Editing a helical minibinder against PqqD

The starting design is a 76-residue minibinder with three helices, two of which lie against the strands and loops of its target, pyrroloquinoline quinone biosynthesis protein PqqD from unclassified Candidatus Rokubacteria.

Target sequence: MTRNGLPERVELASQVTVRLGPERGFLFHQRTGRIYSLSGTAALATARMAEGCSVDQVVDAVLDAFDADGGAVREGLQTLIDDLVREGLATVHG

Starting binder sequence: MSEEDEAERRELERQVEELVAALERLKEKHPKRSKQFQDLIDFLEYALENAREGDLAETEDIMKDIEPVINWYAKQ

Predicted structure:
Amino acid sequence: MTRNGLPERVELASQVTVRLGPERGFLFHQRTGRIYSLSGTAALATARMAEGCSVDQVVDAVLDAFDADGGAVREGLQTLIDDLVREGLATVHG
Amino acid sequence: MSEEDEAERRELERQVEELVAALERLKEKHPKRSKQFQDLIDFLEYALENAREGDLAETEDIMKDIEPVINWYAKQ
């Protein structure tokens, strides 16, 4: 069962590239040509998902990097995950 | 730094500048995606900073992620 309603893992679709920069990132879906701009927190979270991290590990990485409130991180992560799934960029597990 | 290493860095910087120019042209061709292309230009400027500091591998990785975007839109 996921913590606070978050899934346990998020798997990015094949042919999705995520690139993390110092202040933001981007996603590129090679099949559709869509480009998505990501905030710094969203880009870090998405890059960790692409590396195979669990959602709990993603939360920890964001907290360590941004000195942020845990509740705010979890809410932002839920929004990010919902957006990724809606756009066909990811699937959720658990 | 050897003469070969310096030539390699300059060539990489030239290639990054070519990608920036391509994205500028894409901004004109696809104005509704101008912001997204500008974000990629900003990434390439970050790549130039890495190359100037000697991190050619990170610069190459950034280019490899952005070239497919340019190639995709060049076919449109």

The middle of the interface is hydrophobic. Binder Leu40, Phe43 and Ile66 gather around target Phe26, while binder Gln36, Phe37 and Val69 meet target Ile35. Two salt bridges reach target Arg19, from binder Glu58 and Asp65, and another joins binder Asp39 to target Arg24.

All structures and binding effects described here are computed predictions, not laboratory measurements. Each step edits the best design so far, called the parent, and is compared with it.

1. What does V69F, in the binder's third helix, do? Result: predicted affinity falls sharply, and the edit is dropped. Binder Val69 fits against target Phe28 and Ile35, but with phenylalanine there the binder cannot be placed on the target with confidence. The likely reading is that this hydrophobic site has room for a small branched side chain and too little for a ring.

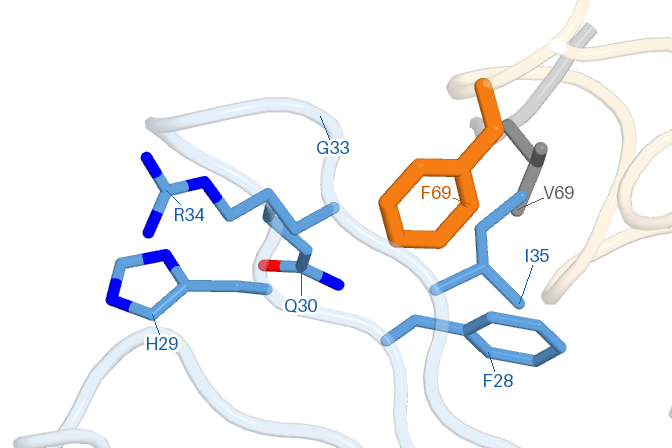
V69F near target Phe28, Gly33 and Ile35, with the old side chain gray, the new one orange and target residues blue. Only one of the repeated predictions is pictured each time, with dashes for its possible hydrogen bonds; the text goes by what most predictions agree on, which may be fewer bonds.

2. How does L40D, in the second helix, fare? Result: it is predicted to be very harmful, so leucine stays. Binder Leu40 rests on target Phe26, and the aspartate variant has no reliable bound arrangement to inspect. Burying a carboxylate against an aromatic ring probably strips it of water while also giving up a hydrophobic contact.

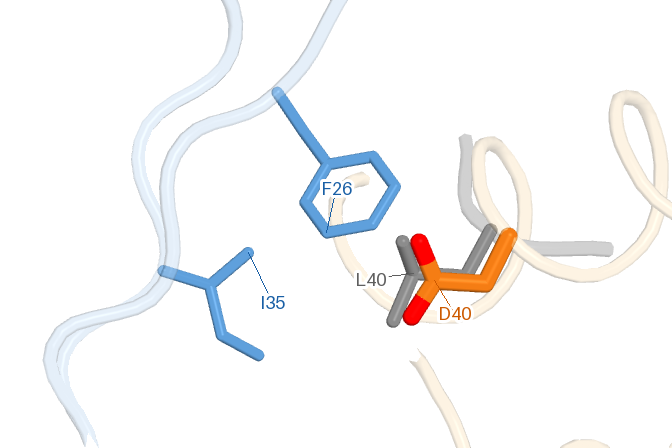
L40D overlaid on the parent's pose, beside target Phe26 and Ile35.

3. What happens with Y46E, farther along the second helix? Result: predicted binding is improved, and this becomes the parent. Binder Tyr46 lies against target Pro22, whereas Glu46 forms a salt bridge with target Arg24, which seems to outweigh sitting near the like charge of target Glu23. Elsewhere, binder Leu40 gains contact with target Ile35 and binder Asn50 with target Pro22, while binder Asp39 and Glu58 lose their salt bridges.

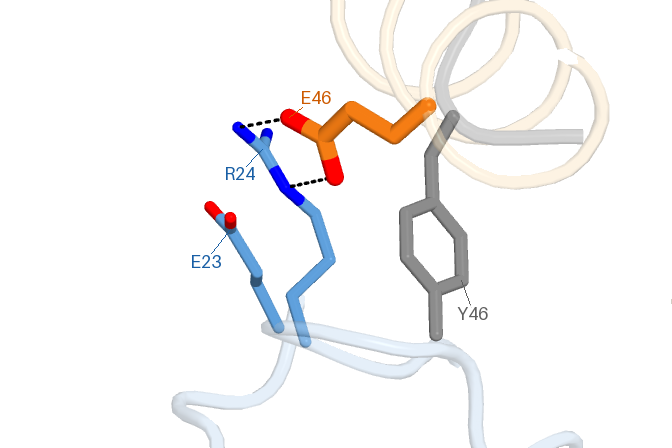
Y46E with target Glu23 and Arg24, the earlier binder overlaid on the new pose.

4. What about F43L, one helical turn back? Result: predicted affinity rises substantially, and the edit is carried forward. Binder Phe43 spreads across target Arg19, Gly21, Arg24, Gly25 and Phe26, and of these Leu43 keeps only Arg24 and Phe26. However, binder Asp39 regains its bridge to target Arg24, binder Ala47 meets target Pro22, and binder Asp65 meets target Phe26, although binder Leu40 leaves target Ile35. The smaller side chain may let the surrounding residues settle more comfortably, so touching more of the target is not always an advantage.

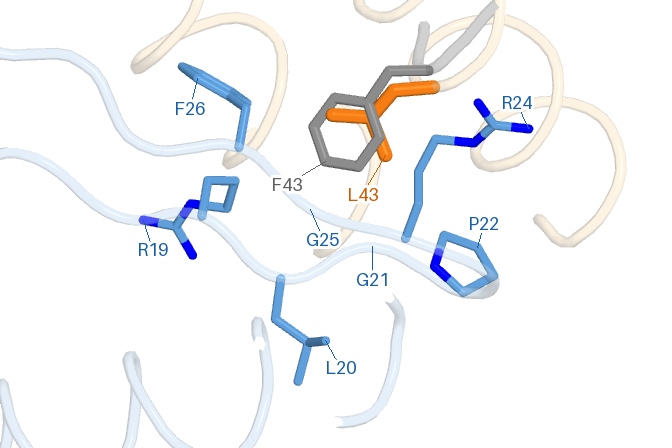
F43L beside the target segment from Arg19 to Phe26.

5. How does the third-helix pair D65N/P68I compare? Result: it comes out behind in the prediction and is not kept. Binder Asn65 still touches target Arg19 and Phe26, but loses the aspartate's salt bridge and its contact with target Thr17. Binder Ile68 lies against target Phe28, which the proline only grazes. Among other shifts, the bridge from binder Asp39 to target Arg24 disappears. Lost charge pairing is a plausible cause, though the two edits cannot be separated here.

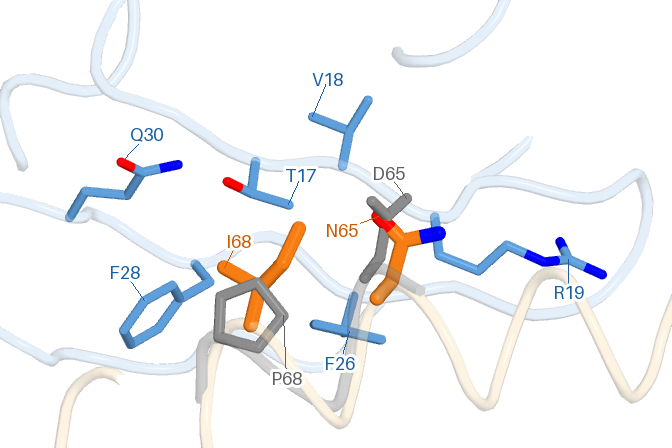
D65N/P68I with target Thr17, Arg19, Phe26 and Phe28.

6. What follows from E46R/D61S, which changes an acid on each of the last two helices? Result: predicted binding is greatly reduced, and the parent stands. Binder Arg46 gives up the glutamate's bridge to target Arg24, pairing with target Glu23 and touching target Pro22 instead. Binder Asp39 loses its bridge too, while binder position 61 only brushes target Arg19 either way. The charge reversal is the likelier culprit, suggesting that one salt bridge need not substitute for another.

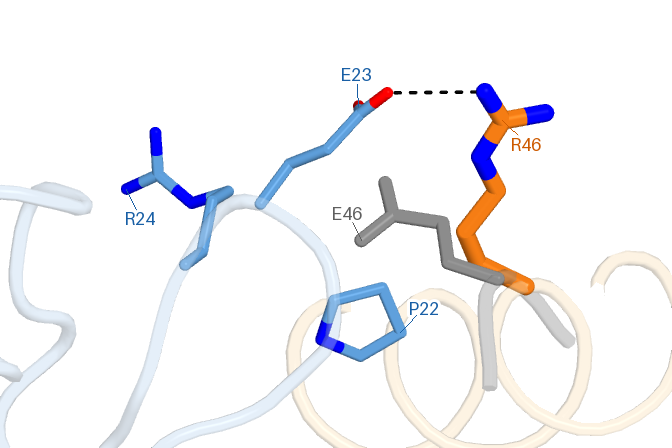
E46R beside target Pro22, Glu23 and Arg24.

7. What is the effect of A51S, in the loop between those helices? Result: it is predicted to be neutral, and the parent keeps alanine. Neither side chain makes lasting contact with the target, so the added hydroxyl has no evident partner there.

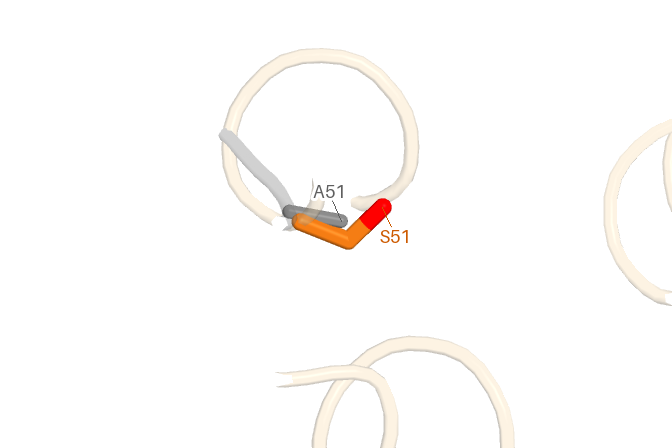
A51S, with no target residue near enough to draw.

8. What does E8K/R33I, in the first helix and the loop after it, do? Result: the pair is predicted to be beneficial, and both edits enter the parent. Neither position holds a steady contact with the target before or after. Binder Glu46 loses its close packing against target Arg24 but keeps the salt bridge. The contacts do not explain this gain, and neither edit can be credited alone.

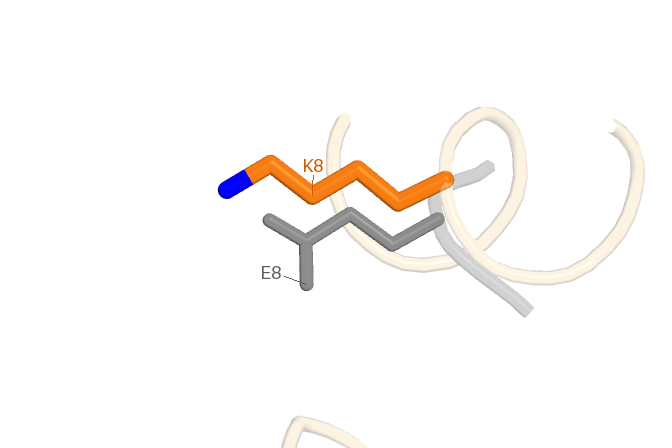
E8K, with no target residue within drawing range.

9. How does Q36E, early in the second helix, fare? Result: predicted affinity falls steeply, and glutamine stays. Binder Gln36 and its replacement both lie against target Ile35, so no lost contact accounts for the drop. The two have nearly the same shape, which points to charge: a carboxylate may be harder to accommodate beside a hydrophobic side chain than a neutral amide is.

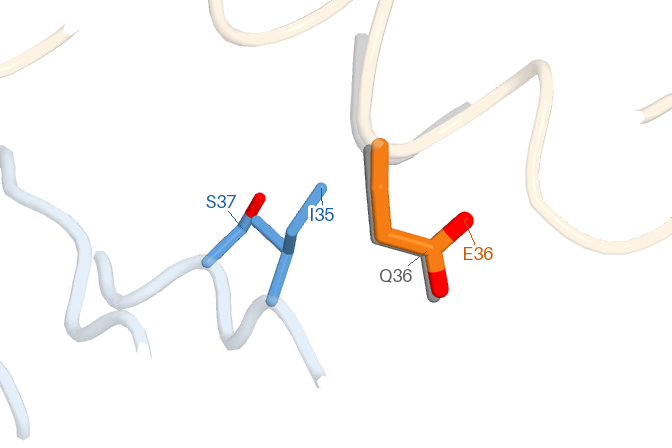
Q36E next to target Ile35 and Ser37.

10. What happens with the combination Q36E/D61A? Result: it comes out far behind in the prediction and is set aside. Binder Glu36 again touches target Ile35, and binder Ala61, like the aspartate, only skims target Arg19. Since Q36E alone causes a large loss, it is probably responsible here as well.

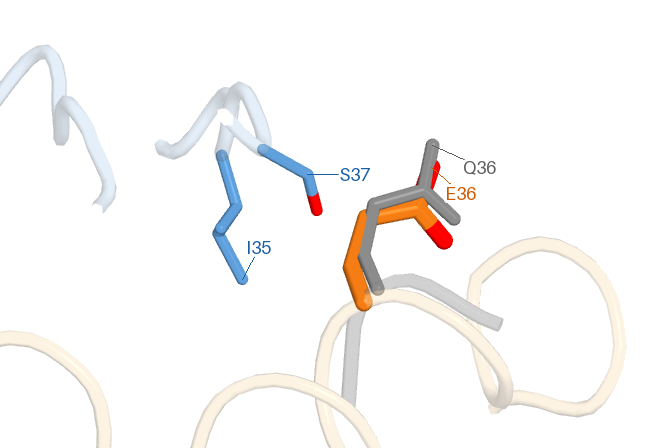
Q36E in the double variant, with target Ile35 and Ser37.

11. What about N50A, at the end of the second helix? Result: predicted binding is essentially unchanged, and the parent is retained. Binder Asn50 rests against target Pro22, which the shorter alanine hardly reaches. That contact appears to contribute little.

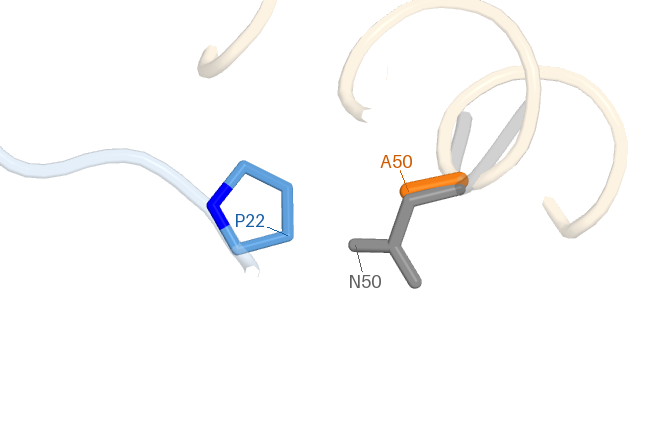
N50A beside target Pro22.

12. What does D61A do by itself? Result: it is predicted to be harmless, though it is not adopted. Binder position 61 has only a glancing contact with target Arg19, whether it is aspartate or alanine. Its charge looks dispensable, which strengthens the case against Q36E in step 10 and, less directly, against E46R in step 6.

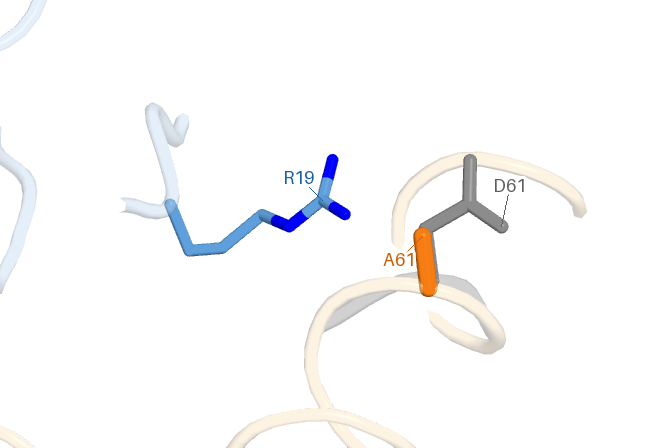
D61A beside target Arg19.

13. How does K27A, in the first helix, compare? Result: it comes out about level in the prediction, so the parent remains. Neither binder Lys27 nor the alanine engages the target steadily, consistent with a charge that plays little part in binding.

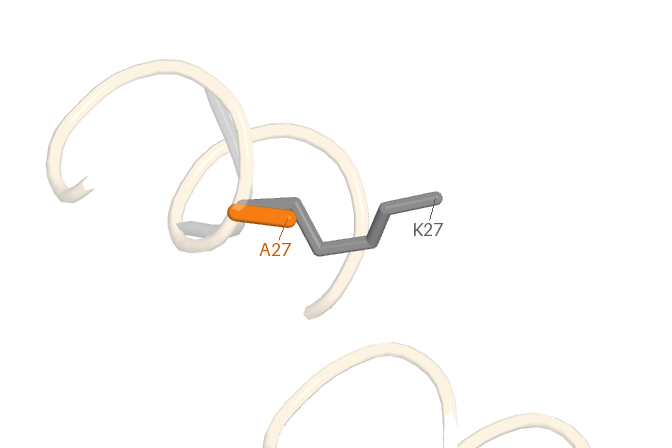
K27A, with no target residue close enough to show.

14. What follows from K29R, in the same helix? Result: predicted affinity holds about steady, and the edit is not carried forward. The swap preserves a positive charge at a position with no persistent target contact. Binder Asp39 gains some packing against target Ser37, without evident benefit.

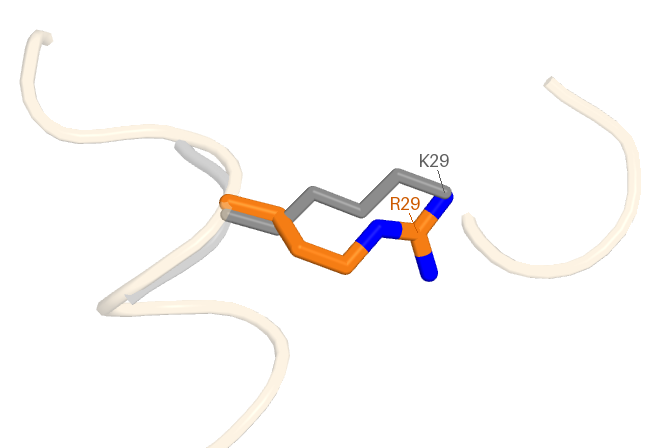
K29R, with the target too distant to draw.

15. What is the effect of D42H/E46H, two histidines in the second helix? Result: the pair is predicted to be strongly deleterious and is discarded. Binder His42 loses the aspartate's faint contact with target Arg24. Binder His46 lies against target Pro22 and forms no bridge to target Arg24. Binder Asn50 and Glu58 also lose contact with target Pro22, and binder Ile62 with target Arg19. Histidine is mostly uncharged at neutral pH, so the missing bridge is a reasonable explanation, although either edit could contribute.

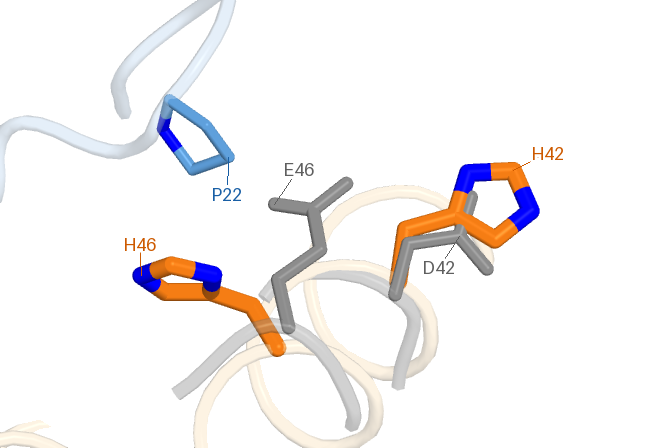
D42H/E46H near target Pro22, the parent overlaid on the variant's pose.

16. What happens when E46Q turns the acid into its amide? Result: predicted binding is sharply reduced, and glutamate stays. Binder Gln46 touches target Pro22, giving up the contact with target Glu23 and the bridge to target Arg24. Because this single edit barely alters size, it is the cleanest evidence that the negative charge is what matters at this position.

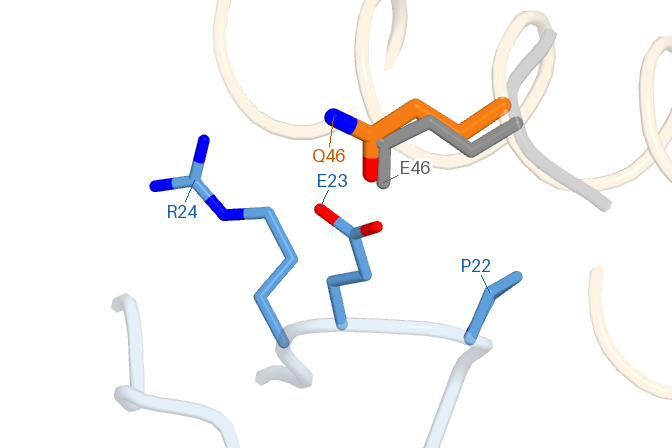
E46Q with target Pro22, Glu23 and Arg24.

17. How does D65V, in the third helix, fare? Result: predicted affinity falls a long way, and the parent stands. Binder Val65 touches target Thr17 and Arg19, but lacks the aspartate's bridge to that arginine and its contact with target Phe26. Binder Ile66 also loses target Phe26, binder Val69 loses target Ile35, and binder Asn50 loses target Pro22. Taken with step 5, this suggests that the salt bridge helps anchor the helix, with valine perhaps disturbing the nearby packing as well.

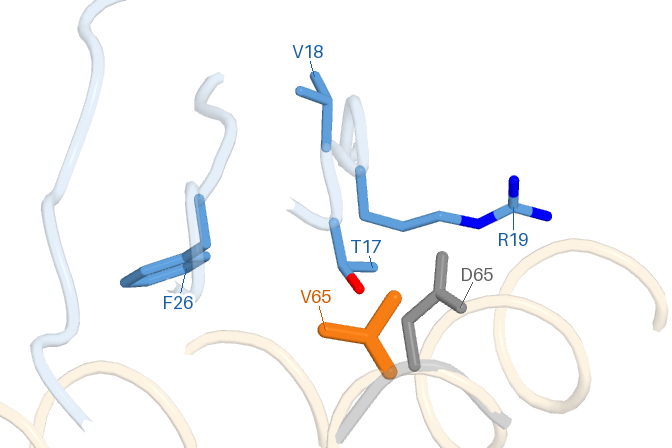
D65V among target Thr17, Val18, Arg19 and Phe26.

18. What does the first-helix pair R9Y/K27A do? Result: it is predicted to be neutral, and neither edit is kept. Both positions lack stable target contacts before and after. Binder Leu43 picks up a contact with target Gly21, apparently of little consequence.

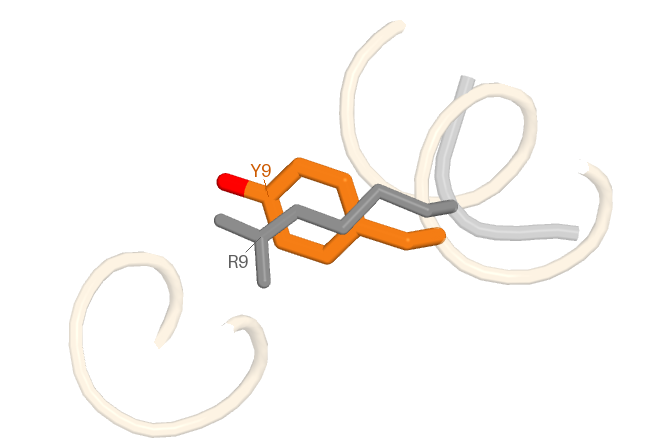
R9Y, with no target residue near enough to appear.

19. What about E46A/P68W, which shortens one side chain and enlarges another? Result: it is predicted to be very harmful, leaving the parent in place. Binder Ala46 only grazes target Pro22, and target Arg24 loses its bridges to both binder positions 39 and 46. Binder Trp68 reaches target Gln30, in place of the proline's slight contact with target Phe28. The tryptophan's own effect is not isolated, but the loss matches every other replacement of binder Glu46.

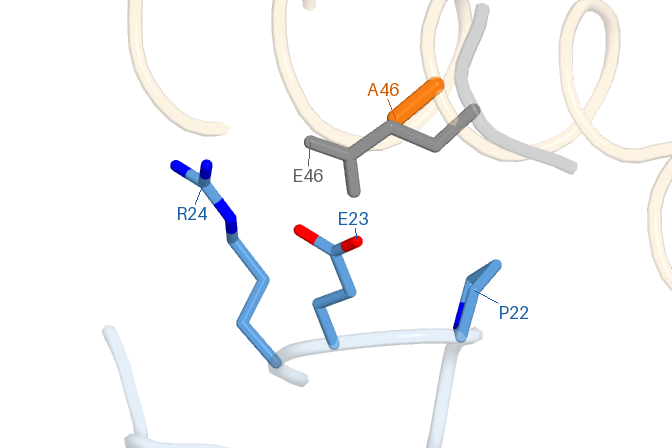
E46A beside target Pro22, Glu23 and Arg24.

The best design overall is the one from step 8, carrying E8K/R33I/F43L/Y46E. It comes out far ahead of the start in the prediction, and its interface is modelled with confidence.

Final binder sequence: MSEEDEAKRRELERQVEELVAALERLKEKHPKISKQFQDLIDLLEEALENAREGDLAETEDIMKDIEPVINWYAKQ

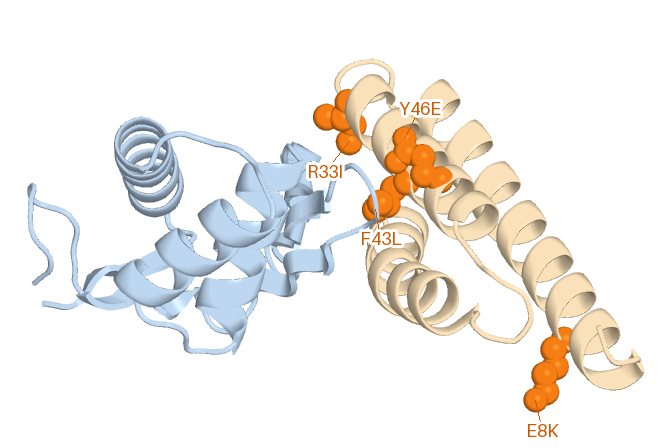
The whole final complex, with the target pale blue, the binder pale orange and the side chains that differ from the start as orange spheres.

Against this target, the predictions favor compact hydrophobic side chains over the patch formed by target Phe26, Phe28 and Ile35. Binder Leu40, Leu43 and Val69 fill that role, with leucine much preferred to phenylalanine at 43, and neutral Gln36 sits alongside them. Binder Phe37, Ile66, Trp72 and Tyr73 add packing, the last two also hydrogen bonding to the target backbone, although no step tests them.

Around that patch, the predictions favor acids within reach of the target's arginines: binder Glu46, accompanied by the untested Asp39, for target Arg24, and binder Asp65 for target Arg19. Binder positions 9, 27, 29, 50, 51 and 61 tolerate the neutral changes seen here, and E8K/R33I helps as a pair for reasons the contacts do not reveal. The predictions argue against aromatic bulk at binder positions 43 and 69, negative charge at 36 and 40, and removal of the acid at 46 or 65.